Editing a nanobody against a Pedobacter mucosus response regulator

The starting design is a nanobody (VHH) that meets a response regulator from Pedobacter mucosus mainly through two loops, CDR1 and CDR3. All structures and changes in binding described here are computed, not measured. Residues are numbered sequentially along each chain, not by an antibody scheme.

Target sequence, possibly a single domain: MKRILVLDDNEDILFVMQLLLEEEGYEVKCIYNPSEFMPLMLEFKPNLVILDIQLGTQDGRALCELLQHLEDTKEIPILMMSAKTNITVMGGYSCKAEELISKPFDIEQMARTIAYHLNK

Starting nanobody: QVQLVESGGGLVQAGASLRLSCAASGSTRLLGLLDSGWYRQAPGKQRELVAAISSRDGSTNYADSVKGRFTISRDRAKNMVYLQMNSLKPEDTAVYYCNFGINTPYYSYNSWGQGTQVTVSS

Co-folded model of the target and the binder:
Amino acid sequence: MKRILVLDDNEDILFVMQLLLEEEGYEVKCIYNPSEFMPLMLEFKPNLVILDIQLGTQDGRALCELLQHLEDTKEIPILMMSAKTNITVMGGYSCKAEELISKPFDIEQMARTIAYHLNK
Amino acid sequence: QVQLVESGGGLVQAGASLRLSCAASGSTRLLGLLDSGWYRQAPGKQRELVAAISSRDGSTNYADSVKGRFTISRDRAKNMVYLQMNSLKPEDTAVYYCNFGINTPYYSYNSWGQGTQVTVSS
């Protein structure tokens, strides 16, 4: 069973992602608070991570960069989510996410994108 | 996934009534999130909204052409959506489609039925 970790500070997104990914047969952890992220990476050991860029005053690209520098997590595919109007610059981050997904996203397309990156 | 099956269409005389039914199946949690509605498409025309009902508060919305004649309702326990069509007119002739869907600033989902023909003769 593939494991997916989702971090977003929007509860509506977390709710729909939980529903979607469970229906697709994944084991899912959806978290609101960035402080929970690194402990869960170690405990849950996800096969794919989905990160929102805008996490209140924090930037998800920093977490993406951190994971890609760690031996245990650098190979885990990362999908970034963003509101389409405010992301044109890397801002000094060296995050190499597999995809940048604009909000609003189509639920069926999100499921296909996740399956693609888990199985390639 | 949500699957939809429409029924209740047919051929009727002007002034008659019909009741369309839409049976939804699939994830109960996803179904509870989705708004529902009826659309119709006459030959050579674009599909248009007929009636909608919000999953959030049950509020309804109707096309001007059907106000006072058509009533949408939803049975959440049975996952059924109905369109009661009274005082039917020849211009109501169309294929009627059930929709369950939601579009927010963050995500979207839409599922459509196969359609059911309603024909109103003068």
């Amino acid at each position: 069973m593939k494991r997916i970790l989702v971090l977003d500070d929007n509860e509506d997104i977390l709710f729909v992602m939980q529903l979607l990914l469970e229906e697709e047969g994944y084991e899912v952890k959806c978290i609101y608070n960035p402080s929970e992220f690194m402990p869960l990476m170690l405990e849950f050991k996800p096969n794919l991570v989905i990160l929102d860029i805008q996490l209140g005053t924090q930037d998800g690209r920093a977490l993406c960069e951190l994971l890609q520098h760690l031996e245990d997590t650098k190979e885990i595919p990362i999908l970034m989510m963003s509101a389409k109007t405010n992301i044109t610059v890397m801002g000094g981050y060296s995050c190499k996410a597999e995809e940048l997904i604009s909000k609003p996203f189509d639920i069926e397309q999100m499921a296909r994108t996740i399956a693609y990156h888990l199985n390639k | 996934q949500v699957q939809l099956v429409e029924s209740g269409g047919g051929l009727v005389q002007a002034g008659a009534s019909l009741r369309l039914s839409c049976a939804a199946s699939g994830s109960t949690r996803l179904l509870g999130l989705l708004d529902s509605g009826w659309y119709r498409q006459a030959p050579g025309k674009q599909r248009e909204l007929v009636a909608a009902i919000s999953s959030r508060d049950g509020s309804t919305n109707y096309a001007d052409s059907v106000k006072g004649r058509f009533t949408i309702s939803r049975d959440r326990a049975k996952n059924m959506v109905y369109l009661q069509m009274n005082s039917l007119k020849p211009e109501d002739t169309a294929v009627y489609y059930c929709n369950f869907g939601i579009n927010t600033p963050y995500y979207s989902y839409n599922s459509w039925g196969q359609g059911t023909q309603v024909t109103v003769s003068s």

CDR1 lies along a target helix, with Ser27 hydrogen bonding to the target's Glu23, Arg29 resting on Leu19 and forming a salt bridge with Glu22, and Leu33 touching Phe15. The binder's framework residue Gln1 also makes a backbone hydrogen bond to Glu23.

In CDR3, the binder's Tyr106 and Ser108 pair backbone to backbone with the target's Phe105, and Ser108 also with Ile107. Tyr106 hydrogen bonds to the target's Asn10 and packs against Ile13. The binder's Tyr107 lies against the target's Asp12, Val16, Phe105 and Ile107, and its Tyr109 against Ile107 and Glu108. Each round edits the running best, initially this design.

Consider first Arg29Tyr, Leu30Val and Ser108Gly, which together are predicted to worsen binding. The variant cannot be placed reliably on the target. Tyrosine lacks the charge that paired with the target's Glu22, and glycine may loosen the CDR3 backbone, while Leu30 only grazed the target. No one edit can be blamed.

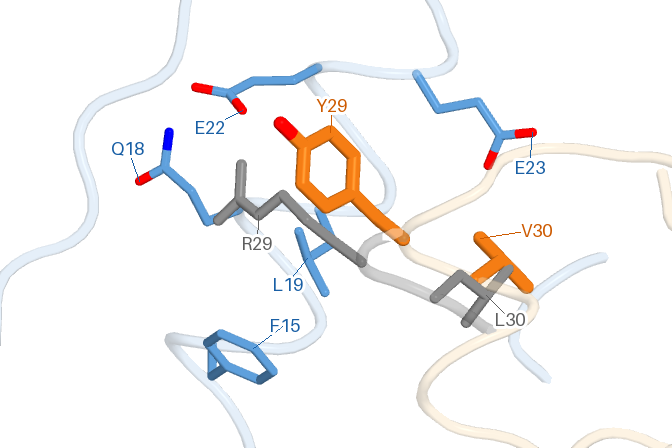
Arg29Tyr and Leu30Val near the target's Phe15, Leu19, Glu22 and Glu23, with old side chains gray, new ones orange and target residues blue. Each close-up shows one of several predicted models, with close polar atoms joined by dashes; the discussion ignores those that don't recur across predictions.

In round 2, the Tyr107Phe variant is expected to bind about as well as the starting design. Phenylalanine packs against the same target residues, suggesting that the hydroxyl adds little on this mostly nonpolar patch. The edit is not kept.

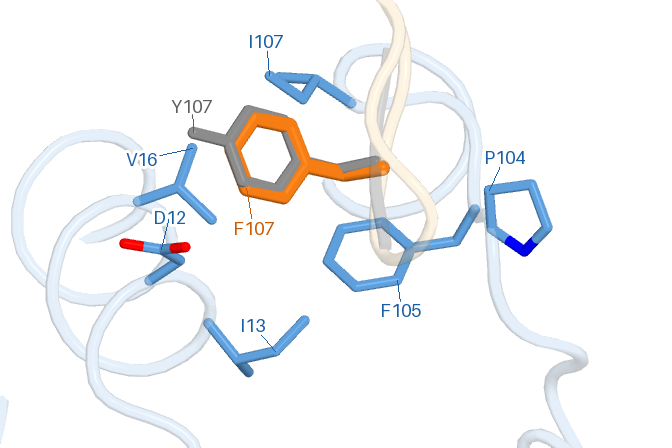
Tyr107Phe among the target's Asp12, Val16, Phe105 and Ile107.

Round 3 combines Arg29Tyr, Tyr106Pro and Ser108Asn, and predicted engagement is reduced. No dependable pose emerges. Besides the loss of charge at binder position 29, proline removes an aromatic ring and a backbone NH where CDR3 pairs with the target's Phe105. Either could matter, and the starting design stays.

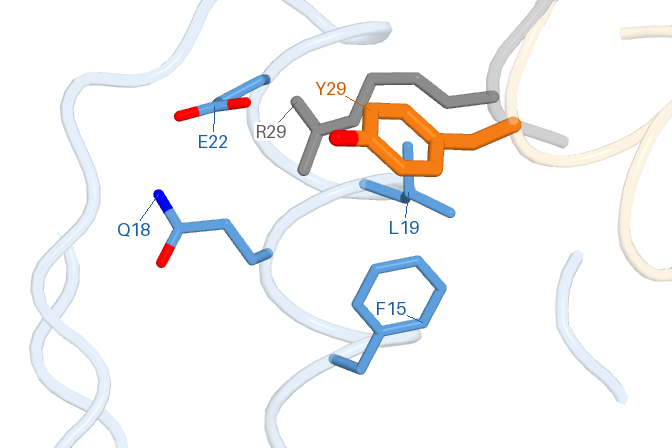
Arg29Tyr laid onto the earlier design's pose, near the target's Phe15, Leu19 and Glu22.

Versus the running best, Tyr109Asn in round 4 is predicted to bind better. Asparagine still packs against the target's Ile107 and Glu108. Elsewhere, the binder's Val2 gains a backbone hydrogen bond to Glu108, and Arg29 adds packing and a salt bridge with Glu23. Removing the large ring may let the nanobody settle differently. Asn109 is carried forward.

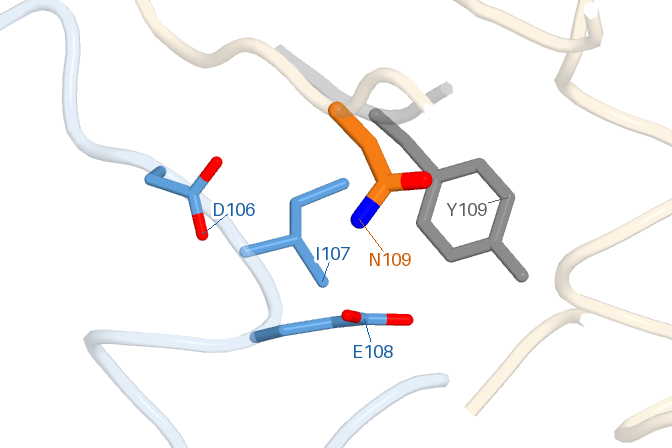
Tyr109Asn beside the target's Asp106, Ile107 and Glu108.

Round 5 brings Arg29Pro, Leu33Val and Ser108Gly, which greatly worsen predicted binding. The model finds no convincing placement. Proline cannot replace the salt bridges to the target's Glu22 and Glu23, valine has less reach than the Leu33 that now touches Leu19, and glycine adds flexibility. These possible costs cannot be separated.

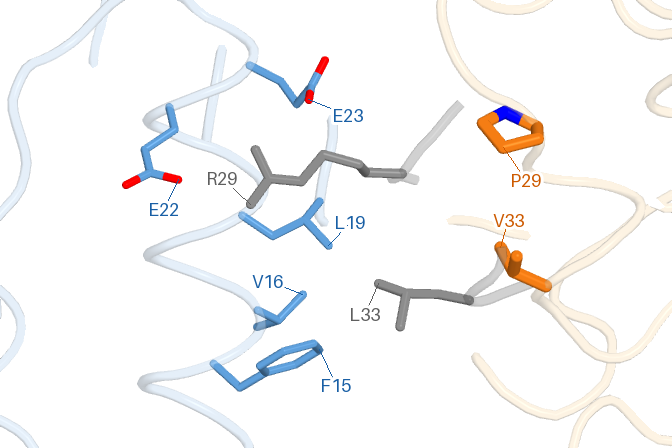
Arg29Pro and Leu33Val laid onto the earlier design's pose, near the target's Phe15, Leu19, Glu22 and Glu23.

With Arg29Leu, Tyr106Gly and Tyr107Phe in round 6, the nanobody is expected to bind far worse. Its position is again uncertain. Since Tyr107Phe alone was neutral, suspicion falls on the lost charge at position 29 and the lost ring at 106, which covered the target's Asn10, Asp12 and Ile13.

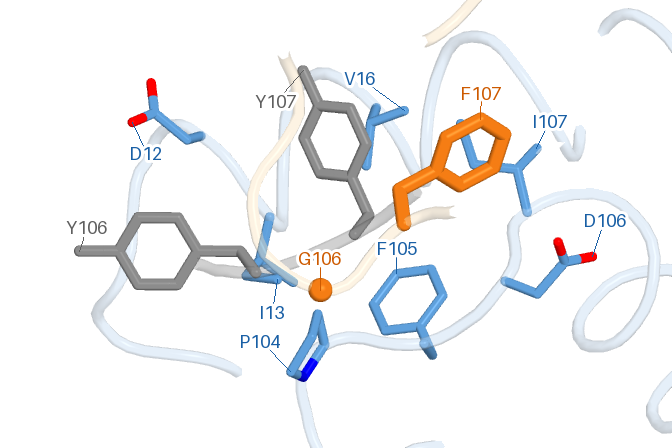
Tyr106Gly and Tyr107Phe laid onto the earlier design's pose, near the target's Asp12, Ile13, Val16 and Phe105.

In round 7, Leu33Phe reduces predicted engagement. Leucine packed against the target's Leu19, whereas the phenylalanine variant has no well-defined pose. Both side chains are hydrophobic, so size or shape is the likelier difficulty.

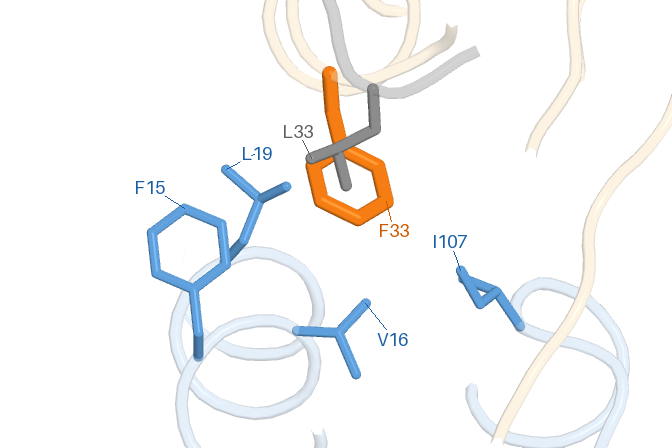
Leu33Phe near the target's Phe15, Val16, Leu19 and Ile107.

Against the running best, Arg29Leu with Tyr106Trp in round 8 is modelled to bind far worse. No trustworthy arrangement results. Leucine offers packing but no charge for the target's glutamates, and tryptophan may not reproduce tyrosine's hydrogen bond to Asn10.

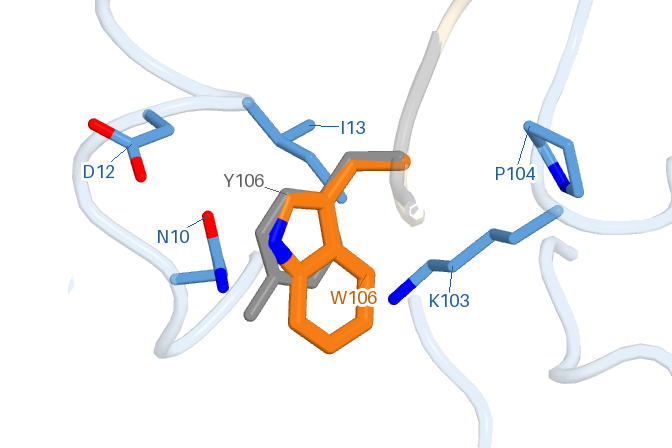
Tyr106Trp near the target's Asn10, Asp12 and Ile13.

Take next Arg29Lys and Pro105Gly, which in round 9 sharply weaken predicted binding. The pose is unresolved even though the positive charge remains. Arginine's broad guanidinium group may suit the target's glutamates better than lysine's amine. Alternatively, the binder's Pro105, which only brushed the target's Lys103 and Pro104, may steady CDR3 as glycine cannot. The Asn109 design remains the running best.

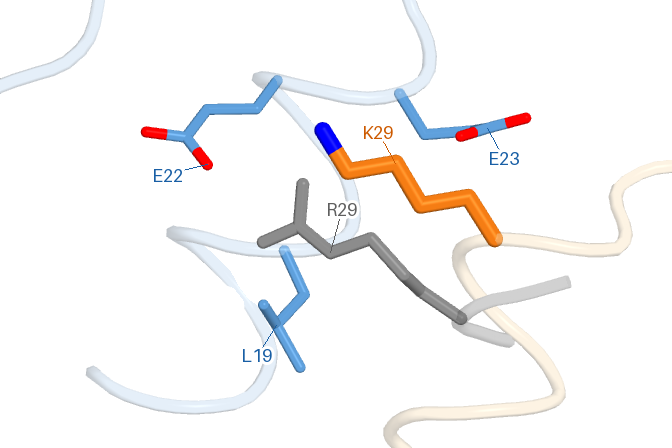
Arg29Lys near the target's Leu19, Glu22 and Glu23.

The round 10 variant, Ser27Arg with Ser108Thr, is predicted to bind far better. Where Ser27 hydrogen bonded to the target's Glu23, arginine forms salt bridges with Glu24 and Glu108, linking two acidic helices. Thr108 keeps the backbone pairing and adds packing against the target's Pro104, plausibly through its extra methyl group.

The binder's Thr28 and Arg29 also gain backbone hydrogen bonds to Glu23. Meanwhile Val2 loses its bond to Glu108, Arg29 its salt bridge with Glu23, and Leu33 its contact with Leu19. Neither edit can claim the gain alone, and both are carried forward.

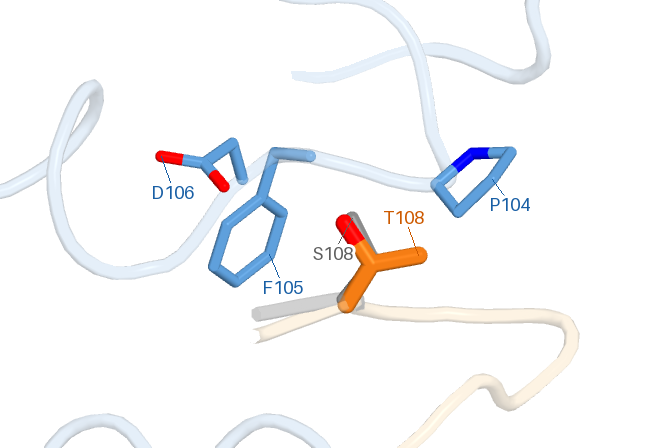
Ser108Thr beside the target's Pro104, Phe105 and Asp106.

Round 11 pairs Thr28Ile with Leu30Ala, and computed engagement is greatly reduced. Both old residues made backbone hydrogen bonds to the target's Glu23, and Leu30 packed against Ile107. Ile28 makes no lasting contact, and Ala30 merely skims the surface. The binder's Arg29 also loses its bonds to Glu22 and Glu23, suggesting that these neighbors help position the loop.

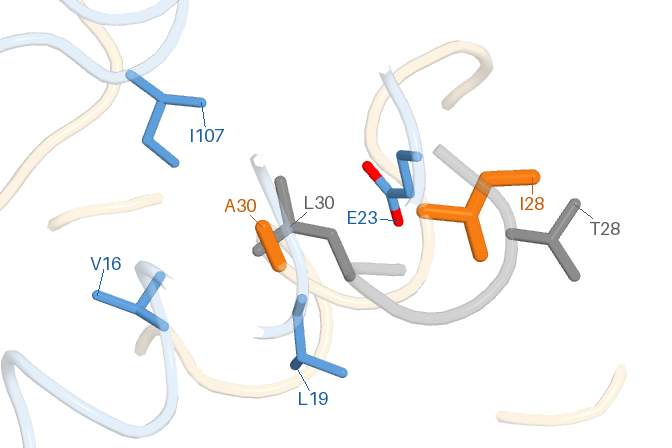
Leu30Ala and Thr28Ile near the target's Val16, Leu19, Glu23 and Ile107.

Compared with the running best, Arg27Lys, Thr28Ser and Arg29Gly in round 12 are expected to bind worse. Lys27 keeps the salt bridge to the target's Glu24 and contacts Glu23, but no longer bridges to Glu108. Ser28 and Gly29 retain backbone bonds to Glu23, yet glycine gives up Leu19 and Glu22, and the binder's Leu33 leaves Phe15. New contacts to Glu108 from the binder's Gln1, Val2 and Leu30 apparently do not compensate.

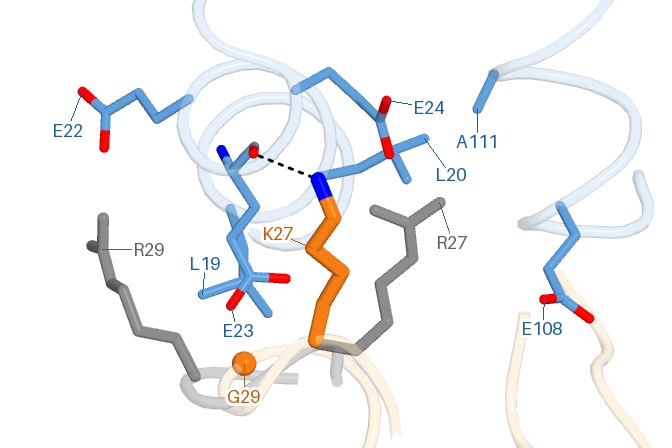
Arg27Lys and Arg29Gly near the target's Leu19, Glu22, Glu23, Glu24 and Glu108.

Consider Tyr107Phe again in round 13, where it leaves predicted binding about the same. The ring keeps the target's Val16, Phe105 and Ile107 and adds Asp12. The hydroxyl again seems dispensable, and the round 10 design stays.

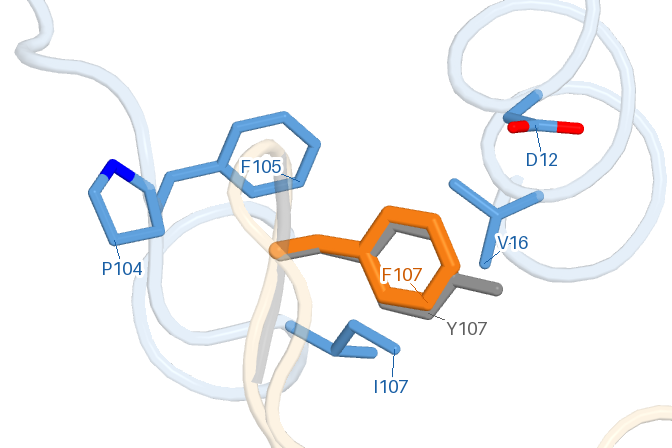
Tyr107Phe among the target's Asp12, Val16, Pro104, Phe105 and Ile107.

In round 14, the variant with Thr104Asn, Pro105Met and Asn109Leu is predicted to bind better. Binder positions 104 and 105 remain at the fringe of the interface. Leu109 packs against the target's Ile107 as asparagine did, perhaps as a better nonpolar match. Elsewhere, the binder's Arg27 gains a backbone hydrogen bond and a salt bridge to Glu23, while Arg29 loses its backbone bond there and Leu30 leaves Ile107. The contacts do not single out a cause, and all three edits are carried forward.

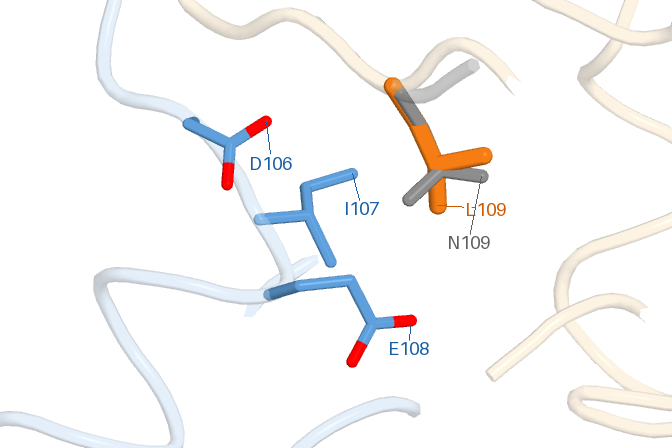
Asn109Leu beside the target's Asp106, Ile107 and Glu108.

In round 15, Leu33Trp lowers predicted engagement. Tryptophan touches the target's Phe15 as leucine did. The binder's Tyr107 gains packing on Asp12 and Ile13, and a backbone bond to Glu23 passes from Arg27 to Arg29. These shifts do not clearly explain the loss, but together with Leu33Phe the result suggests that aromatic bulk fits poorly here.

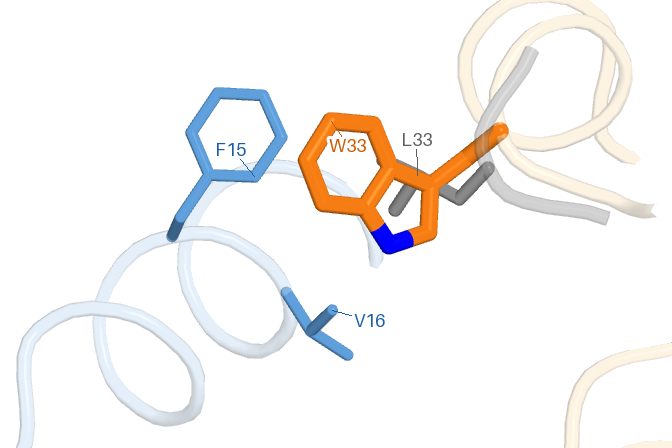
Leu33Trp beside the target's Phe15 and Val16.

The best design overall is that of round 14, carrying Ser27Arg, Thr104Asn, Pro105Met, Ser108Thr and Tyr109Leu. It has a confidently modelled interface and is predicted to bind far better than the start.

Final nanobody: QVQLVESGGGLVQAGASLRLSCAASGRTRLLGLLDSGWYRQAPGKQRELVAAISSRDGSTNYADSVKGRFTISRDRAKNMVYLQMNSLKPEDTAVYYCNFGINNMYYTLNSWGQGTQVTVSS

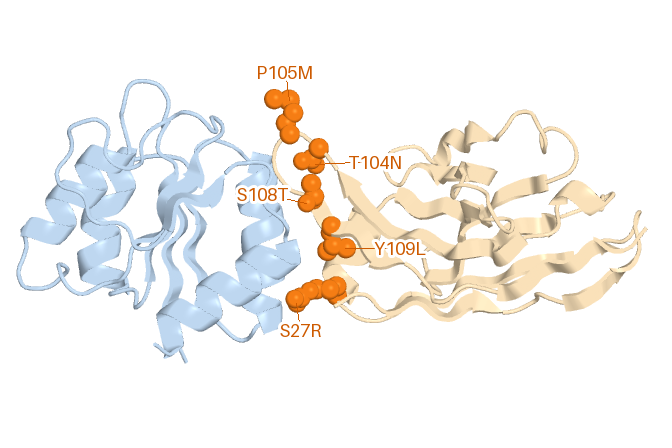
The whole final complex, with the target pale blue, the binder pale orange and side chains that differ from the start as orange spheres.

For this target, the predictions favor positive charge from CDR1 alongside backbone pairing and nonpolar packing from CDR3. Arginine at binder position 27 reaches the target's Glu23, Glu24 and Glu108, and arginine at 29 covers Leu19 and pairs with Glu22. Every variant replacing Arg29 fares worse, though each carries other edits too. The favored CDR1 also keeps Thr28, Leu30 and Leu33, the leucines resting on the target's Leu19 and Phe15.

In CDR3, the favored designs keep tyrosine at 106 against the target's Asn10, Asp12 and Ile13, and an aromatic ring at 107, where tyrosine and phenylalanine serve alike. Threonine at 108 touches the target's Pro104 while pairing with the backbone of Phe105 and Ile107. Position 109 does better with a smaller side chain than tyrosine, with leucine in the best design.

The predictions argue most directly against aromatic rings at binder position 33. On the weaker evidence of combined edits, they also discourage replacing either arginine or Tyr106, changing Thr28 and Leu30 together, and putting glycine at 105 or 108.